Nanobody substitutions against a DUF4325 protein

The target is a DUF4325 domain-containing protein from Burkholderiales: MTSLFRVAVPERFKLATRPNGVEARNFVLQTLKDYDSIELDFMGAHLSPSFADECVGILCQILGWEAFKTRIRLANVSDDSKSLIRHVVGRRRAQLDATPASH

The starting nanobody, numbered sequentially along its chain: EVQLVESGGGLVQPGRSLTLSCAASGFSIDLENMGWYRQAPGKQRELVAAIYFDDTEYADSVKGRFTISRDNAKNSIYLQMNSLRPEDTALYYCALRSLPGRLDRDSPAPYWGQGTQVTVSS

Modelled complex:
Amino acid sequence: MTSLFRVAVPERFKLATRPNGVEARNFVLQTLKDYDSIELDFMGAHLSPSFADECVGILCQILGWEAFKTRIRLANVSDDSKSLIRHVVGRRRAQLDATPASH
Amino acid sequence: EVQLVESGGGLVQPGRSLTLSCAASGFSIDLENMGWYRQAPGKQRELVAAIYFDDTEYADSVKGRFTISRDNAKNSIYLQMNSLRPEDTALYYCALRSLPGRLDRDSPAPYWGQGTQVTVSS
């Protein structure tokens, strides 16, 4: 049995600015200490680029792709924010994959 | 209402190819973890391929022969099946996958399509 926490992100955080993105990310990381996974419900709200990068992109970088893939669910992302989230996650994944070759 | 509709199954000879399609409605597949599962008679449903962002995952038995893809503009995923073998015979399901451990034991994904039959026989 695995536990899932669901959060309505716009109800807790403003979806703009880097500091608000950091706060949302910290909430996610703290929640994952007590839950196996978290669902981030964006309720169709617009995300600024800096919020998306801090909250979701850097979250992926901190967790690593396998943990991000299994522990983070993104729900109700507005159409205008879907490509943004794909971009910031893709960029941070590419940074993880750019680690030096062994030896 | 969330719906997944598979198509493209059929009867083919070994060594041939098929392309399965899954049209999603009621949600955007962009950013979703989507997959193809299959169930042969008398066997448990198994993951064949999954796609999430640009990451793909394949069962060992199909690596190098099957390719999953996503077309966000058509809100669809596809399974290109090459070099088909009799053991690929199964009912193929499109699925909206959930995070591991979200599902009860009887449903490894939150939503399934109706399935499309693939039969590979000489």

Every structure and outcome here is a computed prediction, and none has been measured in an experiment.

1. Q: Do the binder substitutions Y52L, F53Y, D54L and L99F weaken or strengthen binding? A: They greatly weaken predicted binding, so the starting design remains the incumbent, the best so far. In its CDR2, Y52 lies against target W65 and K69, and F53 nestles among target W65, F68, I85, R86 and V89. The variant has no reliable pose. Removing one ring and adding a hydroxyl to the other may suit this largely nonpolar patch poorly.

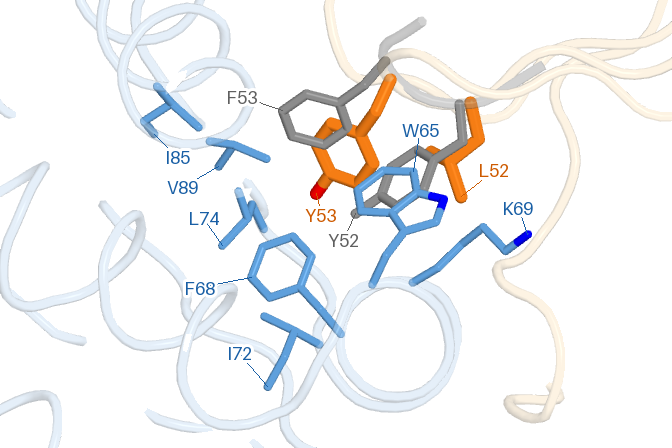
F53Y and Y52L near target W65, F68, K69 and I85, with old side chains gray, new ones orange and target residues blue. These views use one predicted model apiece and draw its polar contacts as dashes; the text follows the consensus of the predictions, so the two can differ.

2. Q: Does L31K with L99H improve binding, or is it a liability? A: It is a large predicted liability. L31 in CDR1 rests on target V77, K82 and I85, and L99 in CDR3 on target S37 and R73. The variant cannot be placed with confidence, perhaps because lysine brings a positive charge among nonpolar groups and beside target K82.

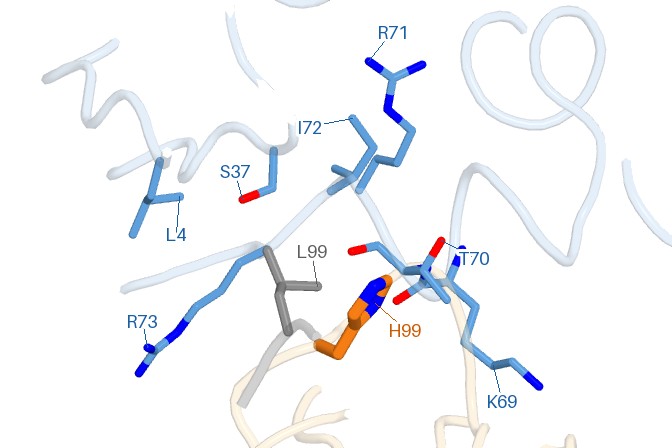
L99H overlaid on the incumbent's pose, near target S37 and R73.

3. Q: If we make D30P, L31I, Y52V and P100A, do we lose affinity? A: Yes, predicted affinity falls sharply, and the pose becomes uncertain. Binder D30 forms a salt bridge with target R86, which proline cannot do, and valine lacks the reach of Y52 toward target W65. These changes probably matter more than replacing P100, which only grazes target T2.

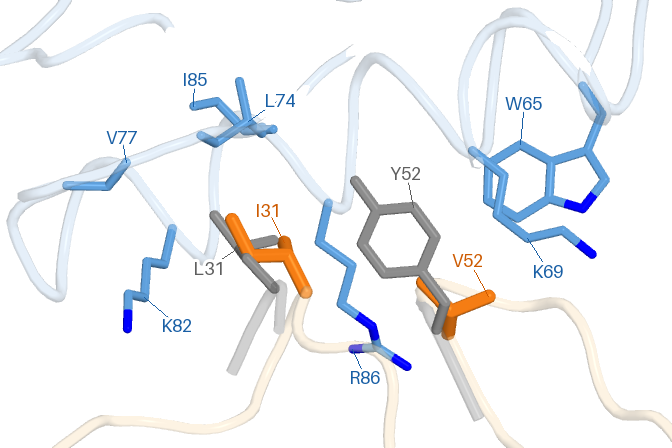
L31I and Y52V with target W65, K69, V77, K82 and I85.

4. Q: Do L31Q, F53V, L99Q and R102Y weaken or strengthen binding? A: They weaken modelled binding severely, leaving no dependable pose. Replacing R102 removes a positive charge beside target R73, but the leucines turn polar and F53 loses its ring. The lost hydrophobic surface may outweigh any relief from repulsion.

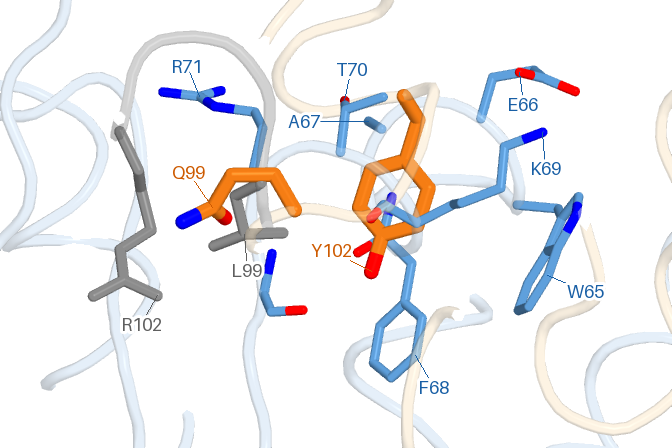
R102Y and L99Q overlaid on the incumbent's pose, near target E66, K69 and T70.

5. Q: Do N33L, S98R, P100G and S107N improve binding, or are they a liability? A: Neither; predicted binding is about level, and the incumbent stays. The pose shifts, yet binder position 33 still brushes target K69, positions 98 and 107 still lack a lasting partner, and position 100 loses only a faint contact with target T2. These peripheral sites seem tolerant.

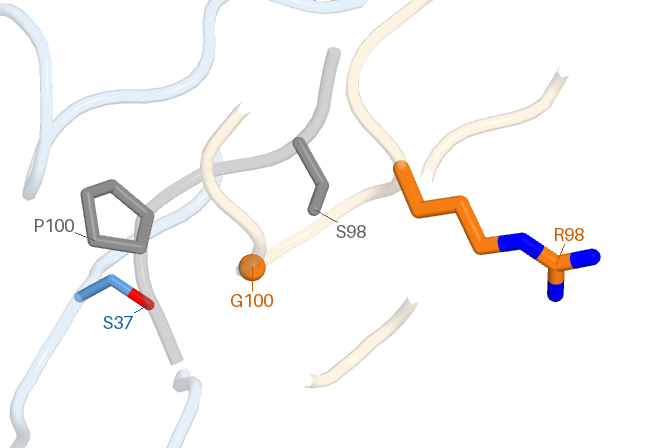
P100G and S98R near target S37, with the old binder overlaid on the new pose.

6. Q: If we make D30G, L31A, F53L and P100E, do we lose affinity? A: Yes, expected affinity drops steeply, and no trustworthy pose emerges. Glycine cannot pair with target R86, while alanine and leucine offer less surface to target I85 than L31 and F53 do. The patch is plausibly left underfilled.

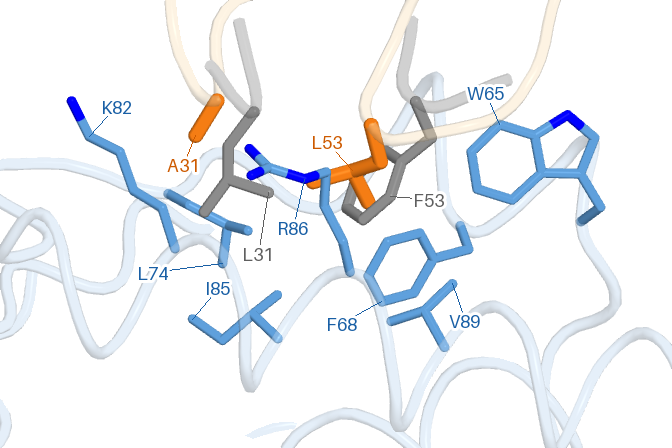
F53L and L31A with target W65, K82, I85 and V89.

7. Q: Do F53R and D55E weaken or strengthen binding? A: They weaken it greatly in the prediction, which settles on no pose. Binder D55 hydrogen-bonds to target W65 and forms salt bridges with target K69 and R93. The longer glutamate may misalign that network, and arginine would put a charge in the nonpolar seat of F53, beside target R86.

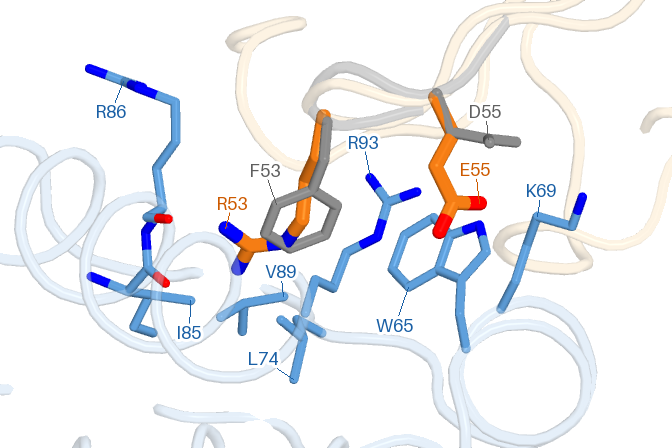
F53R and D55E overlaid on the incumbent's pose, near target W65, K69, R86 and R93.

8. Q: Does F53E with R102D improve binding, or is it a liability? A: It is a major liability for modelled binding, with the pose unresolved. The old side chains lie against target R86 and R73 respectively, so acids look complementary. However, F53 also covers target W65, I85 and V89, where burying a carboxylate is likely costly.

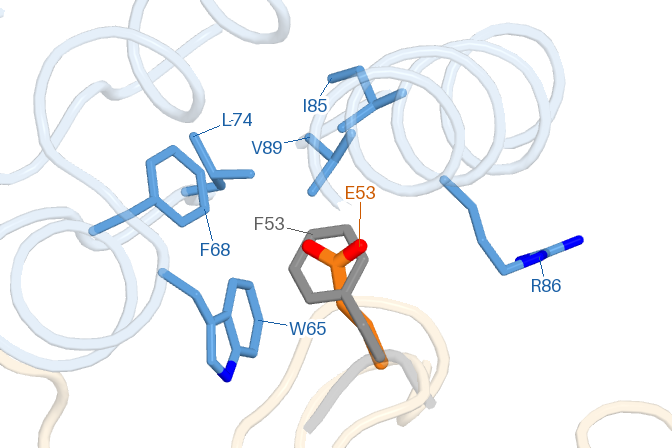
F53E overlaid on the incumbent's pose, among target W65, I85, R86 and V89.

9. Q: If we make S28E, D30E, N33R and D55F, do we lose affinity? A: Yes, predicted affinity falls. E28 turns a hydrogen bond with target K82 into a salt bridge, though close to target D79. E30 keeps the bridge to target R86, binder D54 gains one, and R33 hydrogen-bonds to the target K69 backbone. F55 lies on target W65, G90 and R93 but forfeits aspartate's hydrogen bond and salt bridges. That loss may explain the result, along with new like-charge approaches of binder E57 to target E66 and binder R70 to target R86.

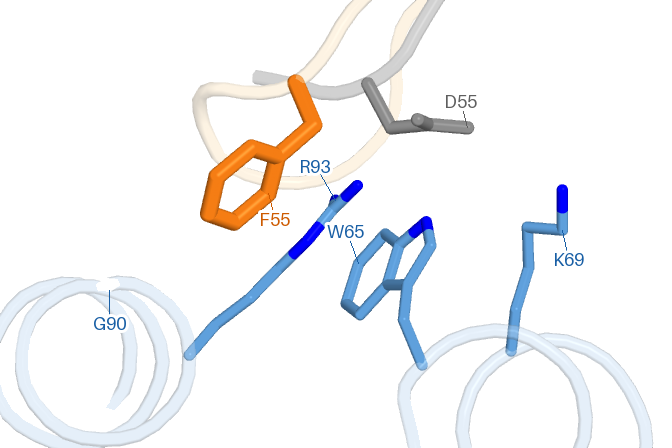
D55F with target W65, K69, G90 and R93.

10. Q: Do Y52N and L99Y weaken or strengthen binding? A: They weaken computed binding by a wide margin, and the placement is unreliable. Asparagine probably cannot cover target W65 and K69 as the Y52 ring does, although a bulkier side chain beside target S37 and R73 could also contribute.

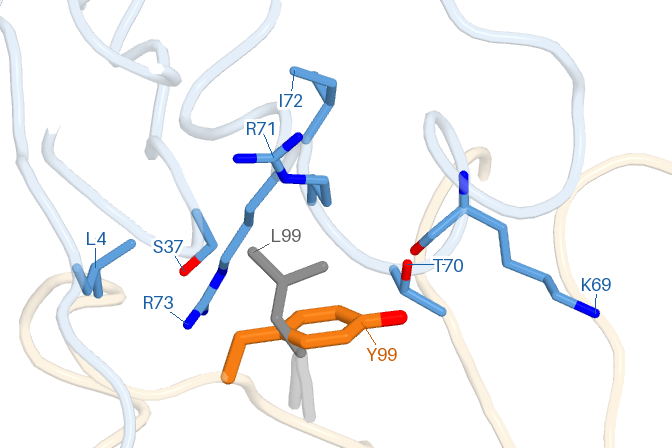
L99Y overlaid on the incumbent's pose, near target L4, S37 and R73.

11. Q: Do Y52R, D54Y, G101Q and R102W improve binding, or are they a liability? A: They are a heavy predicted liability and yield no convincing pose. D54 only skims target R93, G101 has no regular partner, and R102 leans on target R73. Y52R is a plausible culprit, since it swaps a ring for a positive charge beside target K69.

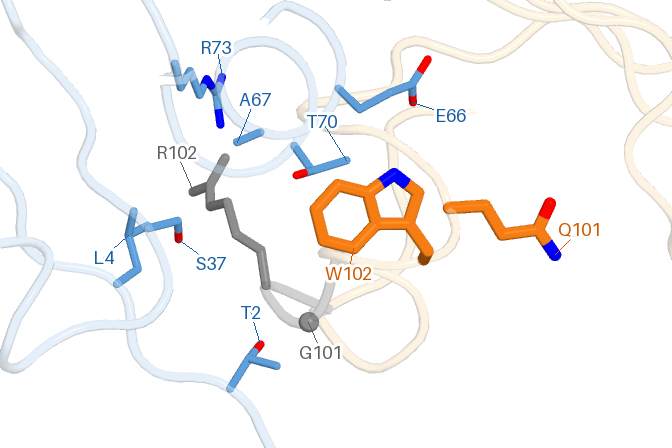
R102W and G101Q overlaid on the incumbent's pose, near target T2, L4 and R73.

12. Q: If we make F53R and D54S, do we lose affinity? A: Yes, modelled affinity plunges, again without a credible pose. D54 has little contact to lose, so suspicion falls on the arginine replacing the ring between target W65 and V89. Variant 7 agrees, though neither tests F53R alone.

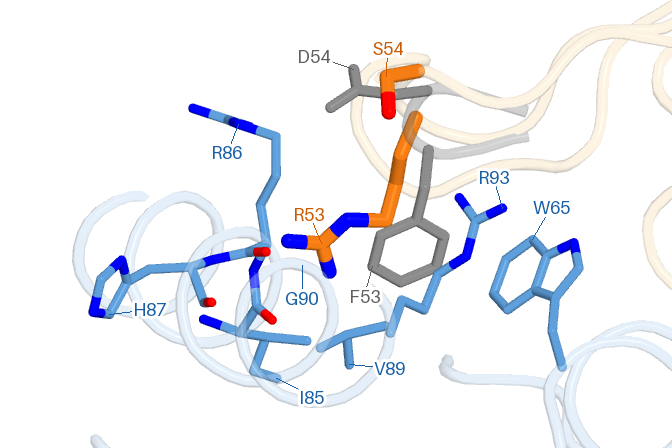
F53R and D54S overlaid on the incumbent's pose, near target W65, R86, V89 and R93.

13. Q: Do N33V, P100S, G101A and R102G weaken or strengthen binding? A: They weaken predicted binding. S100 gains a backbone hydrogen bond to target R73 and binder D30 reaches target S83, but positions 33 and 102 lose touch with the target. The unchanged binder F53 also loses contact with target F68 and I85, suggesting that substitutions elsewhere can unsettle the central packing.

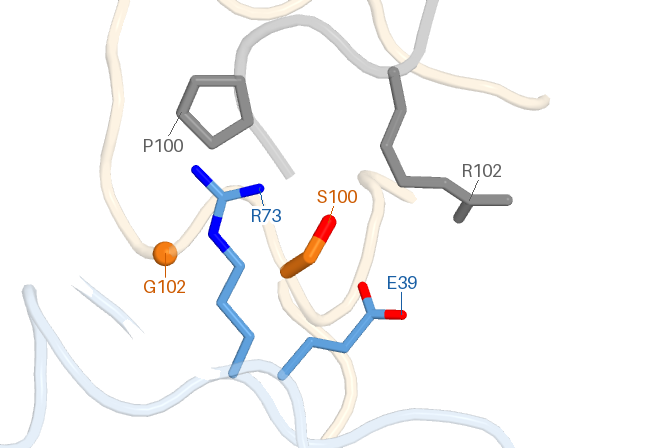
P100S and R102G near target E39 and R73, with the old binder overlaid on the new pose.

14. Q: Does S98R with G101R improve binding, or is it a liability? A: It improves predicted binding, and both substitutions enter the new incumbent. Neither old CDR3 residue has a persistent contact, nor does R98 here. R101 reaches target R6 and lies against it. Arginines can stack despite their like charges, which may help, but the contacts explain the gain only weakly.

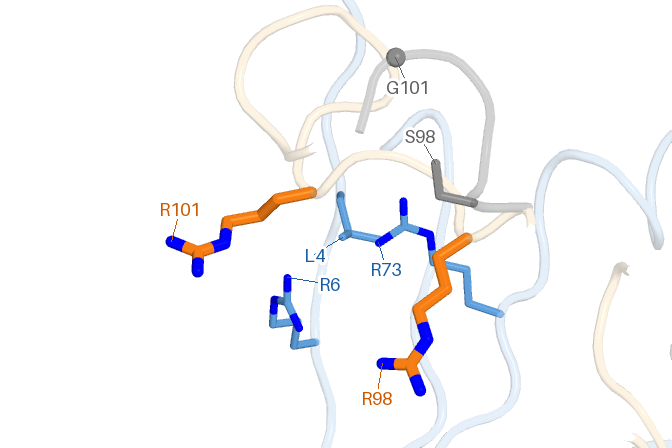
G101R and S98R near target L4, R6 and R73, with the old binder overlaid on the new pose.

15. Q: If we add S28Q, Y52V, D54W and P100L, do we lose affinity? A: Yes, expected affinity falls, and the incumbent stands. Q28 drops the hydrogen bond to target K82, and V52 keeps target K69 but loses W65. W54 settles on target I85 and R86 in a shifted pose, where binder L31 leaves target K82 and I85 for L74, and binder D30 bridges to target K82 instead of R86. The tryptophan may be displacing useful contacts.

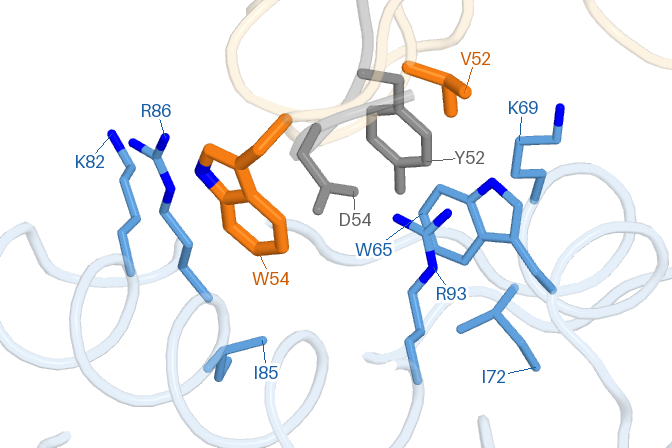
Y52V and D54W with target W65, K69, I85 and R86.

16. Q: Do L31F and N33Q weaken or strengthen binding? A: They strengthen modelled binding, and both are carried forward. F31 keeps leucine's contacts with target V77, K82, I85 and R86 and extends to L74. Q33 hydrogen-bonds to the target K69 backbone, where the incumbent's shorter asparagine has no stable contact. Binder D30 also gains a salt bridge with target K82. Fuller packing and longer polar reach may both help, but their shares cannot be separated.

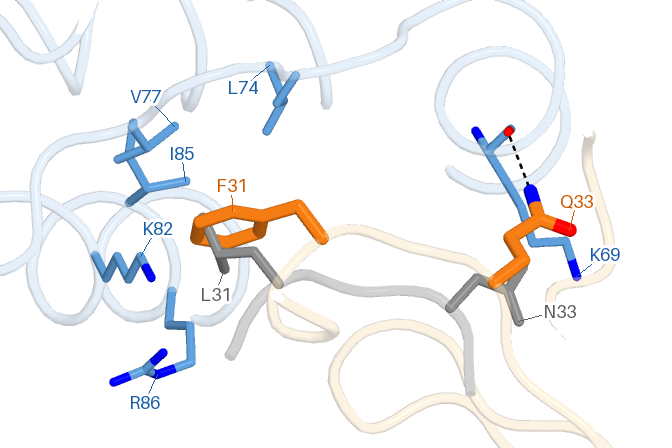
L31F and N33Q with target K69, L74, V77, K82 and I85.

17. Q: Do S28D, L99P, D104S and R105P improve binding, or are they a liability? A: They improve computed binding, and this variant becomes the incumbent. D28 replaces the hydrogen bond to target K82 with a salt bridge, despite nearby target D79. In CDR3, the prolines give up glancing contacts with target R73 and M1, and position 104 stays unengaged. Binder F53 loses target F68. The bridge may help, but a similar one appears in the unsuccessful variant 9, and the prolines could instead act by stiffening the loop.

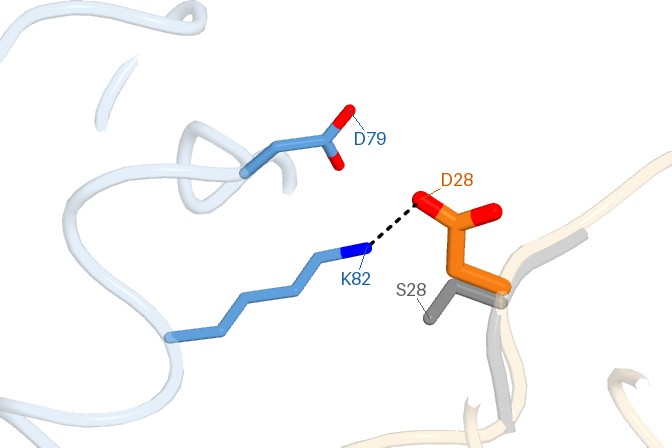
S28D with target D79 and K82.

The best design overall carries S28D, L31F, N33Q, S98R, L99P, G101R, D104S and R105P. Its interface is confidently modelled, and it is predicted to bind far better than the start.

Its sequence: EVQLVESGGGLVQPGRSLTLSCAASGFDIDFEQMGWYRQAPGKQRELVAAIYFDDTEYADSVKGRFTISRDNAKNSIYLQMNSLRPEDTALYYCALRRPPRRLSPDSPAPYWGQGTQVTVSS

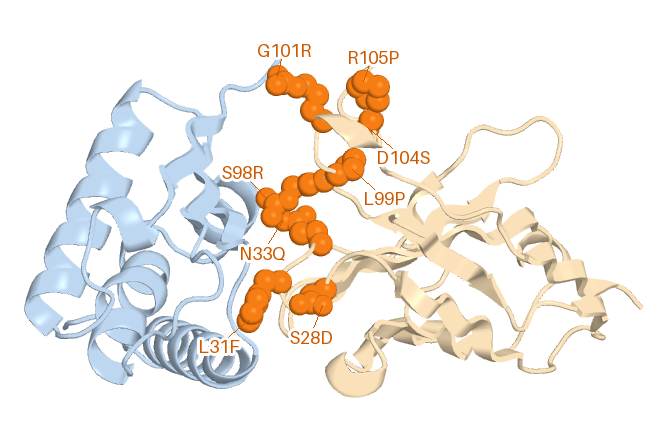
The final complex, with the target pale blue, the binder pale orange and side chains that differ from the start as orange spheres.

The predictions favor aromatic side chains over this target's helical face: binder F31 against target L74, V77 and I85, Y52 against target W65 and K69, and F53 against target W65, I85 and V89. They favor acids around that center, with binder D28 and D30 meeting target K82, D30 also meeting R86, and D55 meeting K69 and R93. Long hydrogen-bond donors appear to suit the target K69 backbone, which both binder Q33 and R98 reach in the final complex.

They disfavor replacing binder Y52, F53 or D55, or making position 31 small or polar, although each of these lessons comes from combined substitutions. CDR3 appears to offer more room for change, provided the aromatic center stays seated.